# Side-chain chemistry of a minibinder against a NUDIX protein

The site on this NUDIX domain-containing protein from Actinomycetota posed a mixed chemical problem. Its loops and helices placed aromatic rings beside charged side chains and exposed backbone, so a binder had to cover nonpolar surface without stranding polar groups away from water.

Target sequence: MKDRYLSVVDVYILLRRADGHILLMERANTGYADGQLCPPSGHLEDGESVIAGAIREASEEVGVFIAAQDLRCAHVVHYRSPEQQGRIGFFFVTDTWDGEPWNREPHKCARLLWTDPANPPATTVAYTAGALHQIANGNSFSLDGWPESDLLHR

Starting binder sequence: MTMRELRDKFKAFANEYRLYLNDGYNNSSDPELRAEYRAMYKEFAKFDRPVMERLAELADEEDRRRAAQ

Folding the sequences together gives this model.
Amino acid sequence: MKDRYLSVVDVYILLRRADGHILLMERANTGYADGQLCPPSGHLEDGESVIAGAIREASEEVGVFIAAQDLRCAHVVHYRSPEQQGRIGFFFVTDTWDGEPWNREPHKCARLLWTDPANPPATTVAYTAGALHQIANGNSFSLDGWPESDLLHR
Amino acid sequence: MTMRELRDKFKAFANEYRLYLNDGYNNSSDPELRAEYRAMYKEFAKFDRPVMERLAELADEEDRRRAAQ
């Protein structure tokens, strides 16, 4: 009997200040992209919606309160890793939260910084930088790591 | 139990409590109850950070003492 193909779902939270800057975290000791920058993020867990997962990850990683009504899905990426594992990334944006973000996971995060999403640091994880570019161009969906023939262009 | 283990246990508790408060807010239509959940979250956050930071200091100090022995 053949099992269904499964994809990992990731949630990303772009906390956006009034000046338009977003919060990035420098990865450390995670085994993936260490030394590079990404927003608060994580894997979707069993029993939660992507909205609930985004709220949970932001609370766990940087200690902020987010009302579900204030989250907006800005972009979805269907990503294929170099190991050919399919992943689906949900990028949420909010302009409103309670609390000043702080590093709640210092063993996995070296620092926090606010950055202009139109010009993220060169050390930004390529997957994140690609999603930020797509969001800036008003695109709600993209493919990353798939054959170019699958791209929708007219 | 090491100080690092104690810090990790507190972090797990704090994560769960904050999530319950956020869920309570998001699942309630009563504006007074929503305000209470948000207020409880804010008060806990004042406690959460200092405890987490102190436990991290104690864990680091304990690790240094073990490494020096």

The 69-residue binder faced the site with two helices. The first lay along the target's Ile55 to Ala68 and reached its Arg104 and Glu105, while the second met target residues including Phe65, Asp98 and Trp102. All structures and changes in binding described here were computed, not measured. In each round, a script placed mutations in the template, the best binder up to that point.

## Round 1: K11I+K42Y

On helix 1, binder Lys11 formed a salt bridge with target Glu105; on helix 2, Lys42 rested against target Asp98. Computed binding went down when both were replaced. Ile11 only grazed target Arg104 and Tyr42 found no lasting partner, although binder Met52 gained contact with that arginine. Removing positive charges near acidic residues may have been the cost.

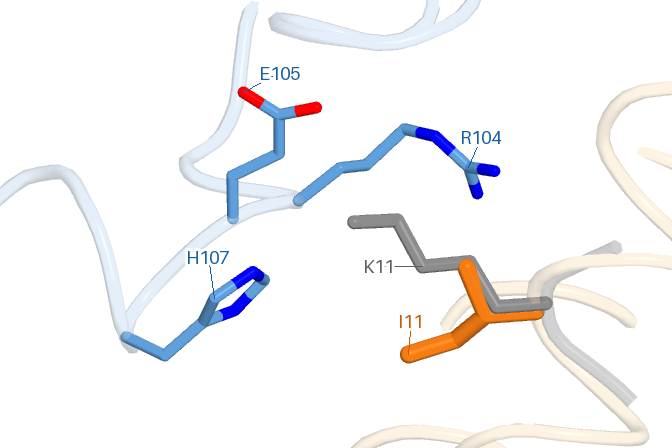
K11I near target Arg104, Glu105 and His107, with the old side chain gray, the new one orange and target residues blue. These views use one predicted model apiece and draw its polar contacts as dashes; only those that persist from model to model count as bonds in the text.

## Round 2: Y41N

Binder Tyr41, on helix 2, covered target Val64 and Phe65 and hydrogen-bonded to the target's Ser59 and Val64 backbone. Asparagine was superior by the score, and this variant became the template. It kept only the Phe65 contact, while binder Arg18 and Asn22 lost hydrogen bonds to target Ser59 and the Ile66 backbone, respectively. These losses did not explain the gain.

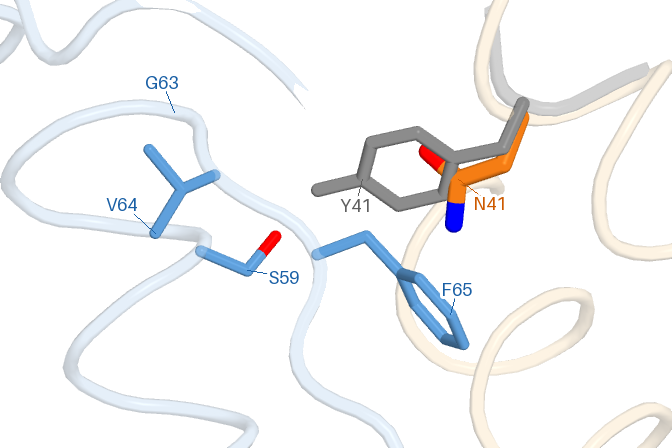
Y41N beside target Ser59, Val64 and Phe65.

## Round 3: R49M+E53I

Further along helix 2, binder Arg49 lay against target Trp102, which binder Glu53 just brushed. The pair of mutations was predicted to be very harmful, and the binder could no longer be placed reliably. Losing an attraction between a cation and the indole ring was one possible cause, but neither mutation was tested alone.

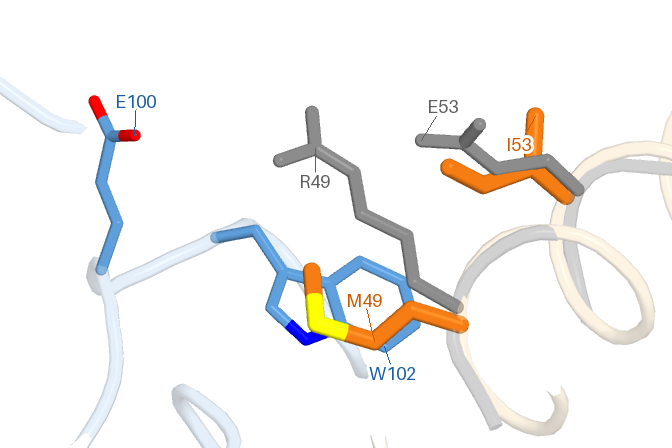
R49M+E53I, overlaid on the template's pose, near target Glu100 and Trp102.

## Round 4: R7F+N26Q

Early in helix 1, binder Arg7 had no stable partner; near its far end, Asn26 touched target Ala68 and hydrogen-bonded to its backbone. The two mutations were expected to enhance affinity, and both entered the template.

Phe7 settled against target Pro106, and Gln26 bonded to the backbone of target Ile66 as well as Ala68, though binder Lys11 stopped packing against target Glu105. Aromatic rings pair well with proline, and a longer amide can reach more backbone, so either change could have contributed.

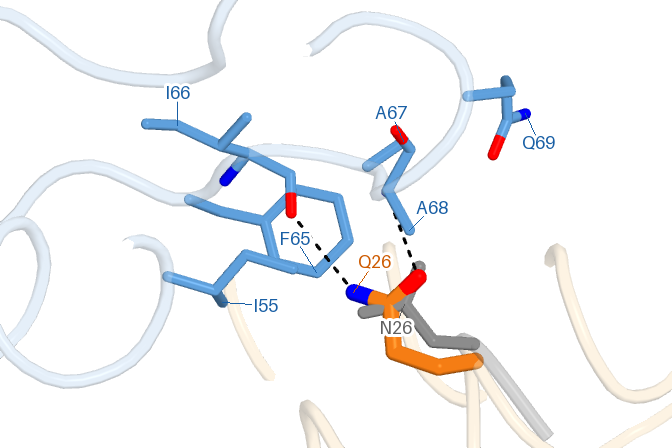
N26Q beside target Ile66, Ala67 and Ala68.

## Round 5: N15Y+R18Y

In the middle of helix 1, binder Asn15 touched target Glu60 and hydrogen-bonded to target Arg104. Binder Arg18, close to that same arginine, bonded to the backbone of target Gly63. Tyrosines at both positions were predicted to weaken binding greatly. No dependable binding geometry emerged, perhaps because the bulky rings crowded this polar patch.

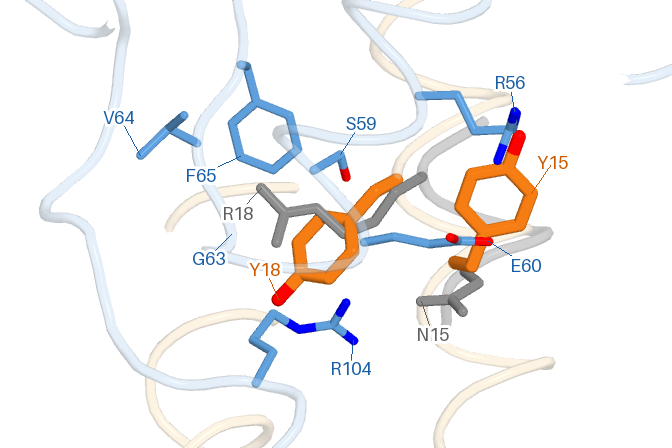
N15Y+R18Y near target Glu60, Gly63 and Arg104.

## Round 6: R18Y+M52Y

Binder Arg18 held the backbone of target Gly63, while Met52 on helix 2 lay across target Trp102 and Arg104. This variant was far inferior by the score.

Tyr52 kept methionine's partners, reached target Pro106 and bonded to the target's Arg104 backbone. However, Tyr18 merely skimmed target Ser59 and Arg104, and binder Phe7 lost Pro106. Tyr52 may have displaced Phe7, or Tyr18 may have fitted poorly.

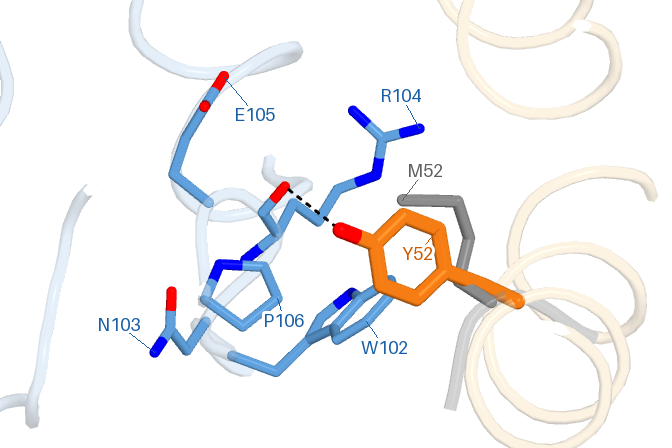
M52Y beside target Trp102, Arg104 and Pro106.

## Round 7: R49W

Binder Arg49, which leaned on target Trp102, was changed alone. Computed binding fell steeply, and the model gave no trustworthy arrangement of the complex. A rigid, neutral indole was apparently a poor substitute for a flexible cation, although added bulk and lost charge could not be told apart.

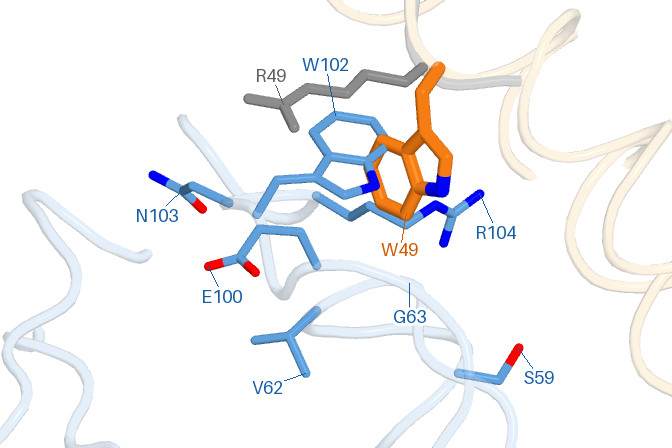
R49W, overlaid on the template's pose, near target Glu100, Trp102 and Arg104.

## Round 8: K42L

In this template, binder Lys42 made only glancing contact with target Asp98. Leucine was predicted to be harmless but brought no gain, so it was not kept. Leu42 rested against Asp98, while binder Arg18 lost its packing against target Gly63. The charge at position 42 seemed to contribute little here.

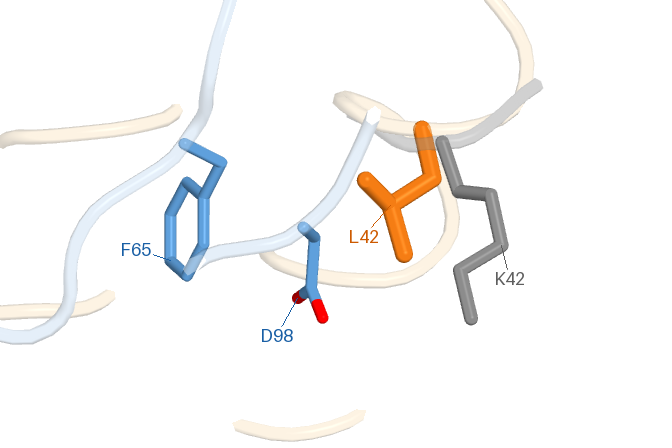
K42L near target Phe65 and Asp98.

## Round 9: D48E+A56E

On helix 2, binder Asp48 formed a salt bridge with target Arg104, and binder Ala56 had no persistent target contact. Together the glutamates were expected to reduce affinity sharply.

Glu48 nevertheless kept the bridge and touched target Trp102, and Glu56 reached target Pro106. The contacts did not account for the loss, though holding carboxylates against nonpolar rings may have cost them favorable hydration.

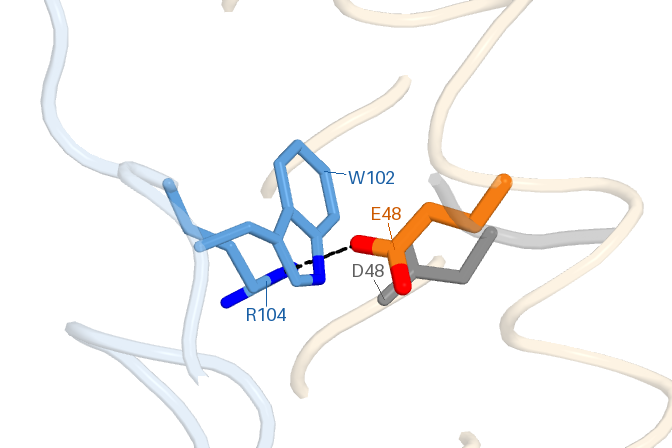
D48E beside target Trp102 and Arg104.

## Round 10: L19F+M52L

Binder Leu19, on helix 1, sat against target Arg56, and binder Met52 against target Trp102 and Arg104. Computed binding hardly moved, and the template stood. Both replacements kept those partners, although binder Asn22 lost touch with target Ile55. The two positions appeared to accept some variation in nonpolar shape.

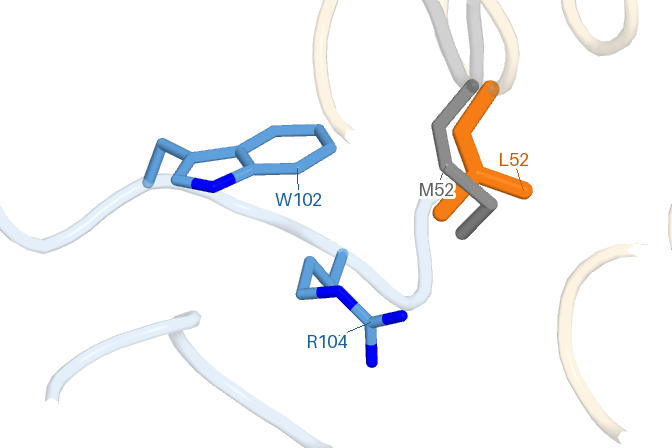
M52L beside target Trp102 and Arg104.

## Round 11: F7Q+A14Q

Binder Phe7 covered target Pro106, while Ala14, two turns along helix 1, scarcely reached target Arg104. Glutamine at both positions was predicted to be severely harmful. The binder's placement became uncertain, so no new contacts could be read. Loss of the ring against proline and crowding at position 14 were both plausible causes.

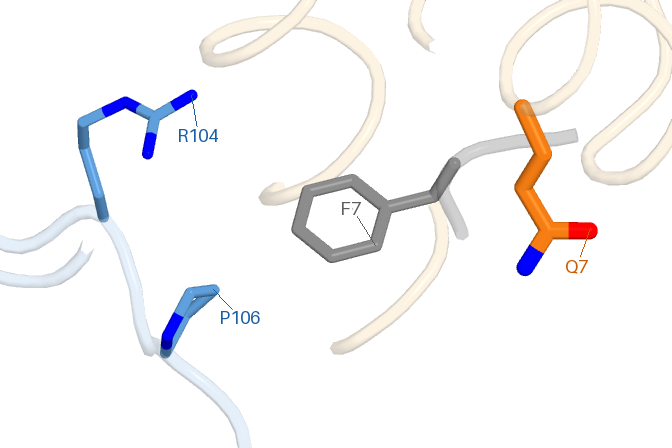
F7Q, overlaid on the template's pose, near target Arg104 and Pro106.

## Round 12: R49K

Binder Arg49, the neighbor of target Trp102, was exchanged for another cation. The variant was level with the template by the score and was not adopted. Lys49 stayed against the indole. Set beside the tryptophan result, this suggested that a flexible, positive side chain mattered more than arginine's particular shape.

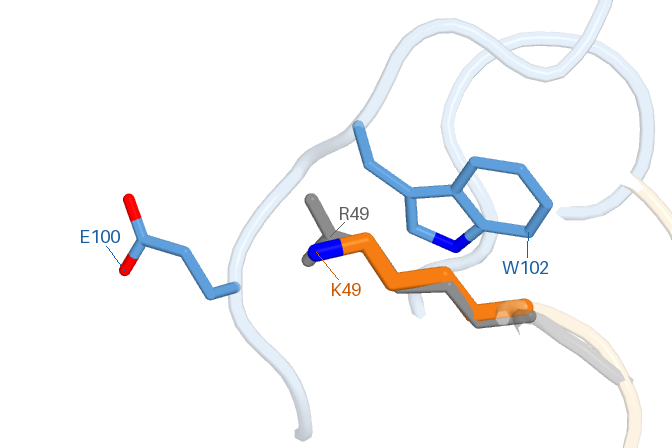
R49K near target Glu100 and Trp102.

## Round 13: R18M

Binder Arg18 hydrogen-bonded to the backbone of target Gly63 but sat near the like charge of target Arg104. Methionine left predicted affinity about the same, and arginine was retained.

Met18 only brushed target Ser59 and Arg104, while binder Phe7 gained contact with target His107. Relief of repulsion may have offset the lost bond. Losing arginine was therefore unlikely to explain rounds 5 and 6 by itself.

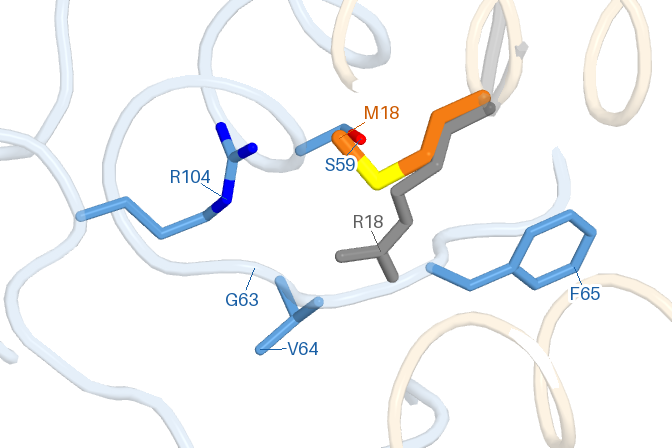
R18M near target Ser59, Gly63 and Arg104.

## Round 14: R38V+R49L

Binder Arg38, on helix 2, lay against target Phe65 and formed a salt bridge with target Asp98; binder Arg49 met target Trp102. Replacing both was predicted to weaken binding drastically, and no credible bound orientation remained. The result fitted a need for charge at position 49, which left the separate importance of Arg38 unresolved.

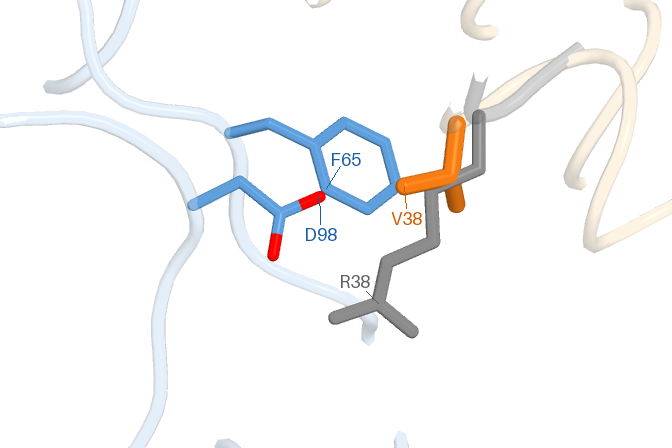
R38V, overlaid on the template's pose, near target Phe65 and Asp98.

## Round 15: N15D+N41Y

Binder Asn15 touched target Glu60 and hydrogen-bonded to target Arg104, while binder Asn41 touched only target Phe65. Computed binding went up, and the double mutant became the template.

Asp15 formed a salt bridge with target Arg104 despite the nearby negative charge of Glu60. Tyr41 regained its original contacts with target Ser59, Val64 and Phe65. Binder Lys11 also bonded to the target's Glu60 backbone and lay against the like-charged Arg104.

Since removing Tyr41 had been favored in round 2, Asp15 may have driven the gain, or tyrosine may have suited the altered template better. No variant separated these possibilities.

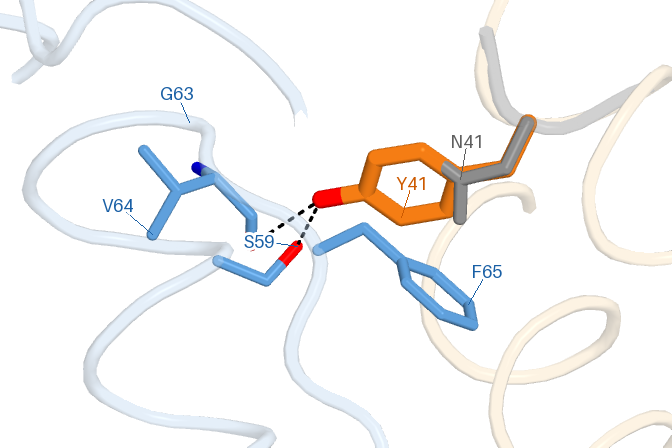
N41Y beside target Ser59, Val64 and Phe65.

## Round 16: Q26H

Binder Gln26 hydrogen-bonded to the backbone of target Ile66 and Ala68. Histidine was expected neither to enhance nor to reduce affinity, so glutamine stayed. His26 kept the Ala68 bond and nestled against target Ile55 and Ala68, which possibly compensated for the lost bond to Ile66.

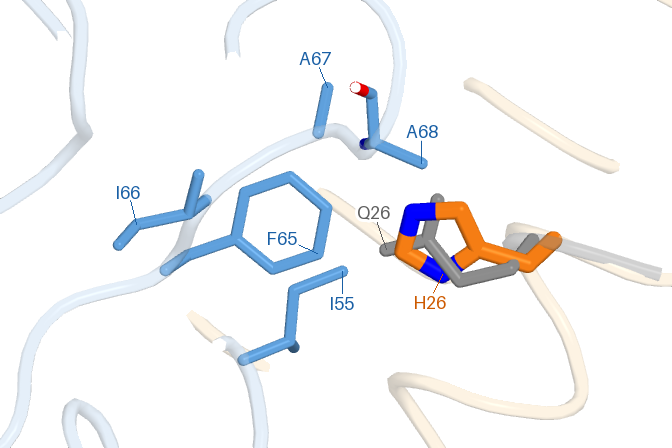
Q26H near target Ile55, Ile66 and Ala68.

## Round 17: Q26N+R49K

Binder Gln26 held the target backbone at Ile66 and Ala68, and binder Arg49 rested on target Trp102. Shortening both was predicted to be harmless, with no advantage over the template, which was retained.

Asn26 kept the backbone bonds and touched target Ala67 and Ala68, while Lys49 remained on Trp102. Binder Arg4 gained a hydrogen bond to target His107, and binder Asn22 to the target's Ile66 backbone. Glutamine's extra length thus seemed dispensable in this setting.

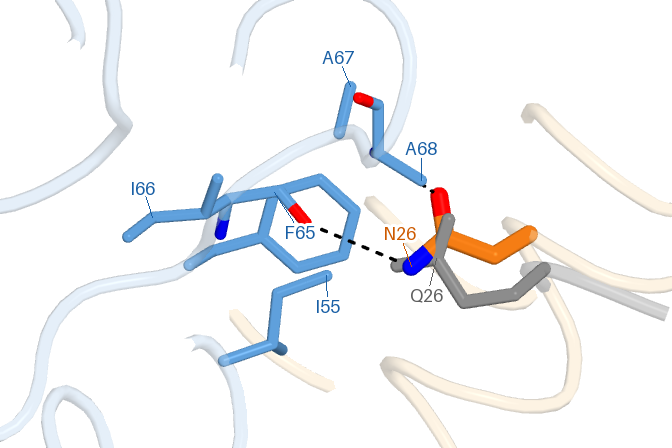
Q26N beside target Ile66, Ala67 and Ala68.

## What the predictions favored

The best design was the template from round 15. It differed from the start by R7F+N15D+N26Q, position 41 having returned to tyrosine. It was far superior to the start by the score, and its interface was modelled with confidence.

Final binder sequence: MTMRELFDKFKAFADEYRLYLNDGYQNSSDPELRAEYRAMYKEFAKFDRPVMERLAELADEEDRRRAAQ

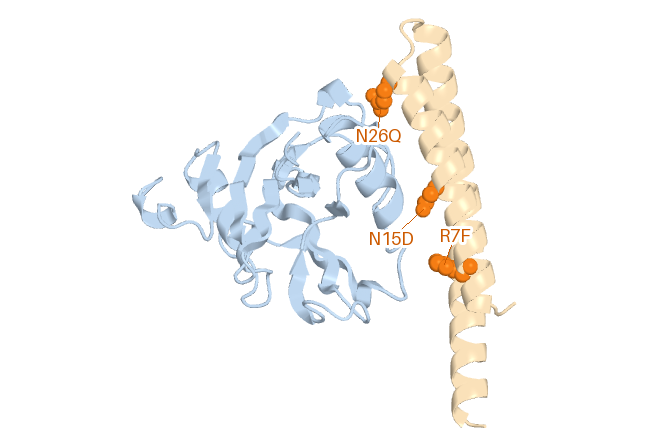
The whole final complex, with the target pale blue, the binder pale orange and the side chains of R7F+N15D+N26Q as orange spheres.

Around the target's Trp102 to Pro106 loop, the predictions favored nonpolar cover combined with complementary charge. Binder Phe7 supplied a ring for target Pro106, and binder Asp15 and Asp48 paired with target Arg104. Target Trp102 was best served by arginine or lysine at binder position 49 and methionine or leucine at 52.

Across the rest of the site, the favored binders offered the target's Ala68 backbone a hydrogen-bonding side chain at position 26, whether glutamine, asparagine or histidine, and met target Arg56 with leucine or phenylalanine at 19. Binder Asn22, Tyr25, Arg38 and Tyr41 surrounded target Phe65, although the preference at 41 remained ambiguous. Position 18 tolerated methionine, and 42 tolerated leucine.

The clearest thing to avoid was tryptophan at binder position 49, and every variant lacking a cation there had much weaker predicted binding. The other warnings came only from paired mutations: tyrosine at 18 with another at 15 or 52, glutamines at 7 and 14, glutamates at 48 and 56, and removal of the lysines at both 11 and 42. Overall, the predictions favored matching charge and size to each patch over simply adding contacts.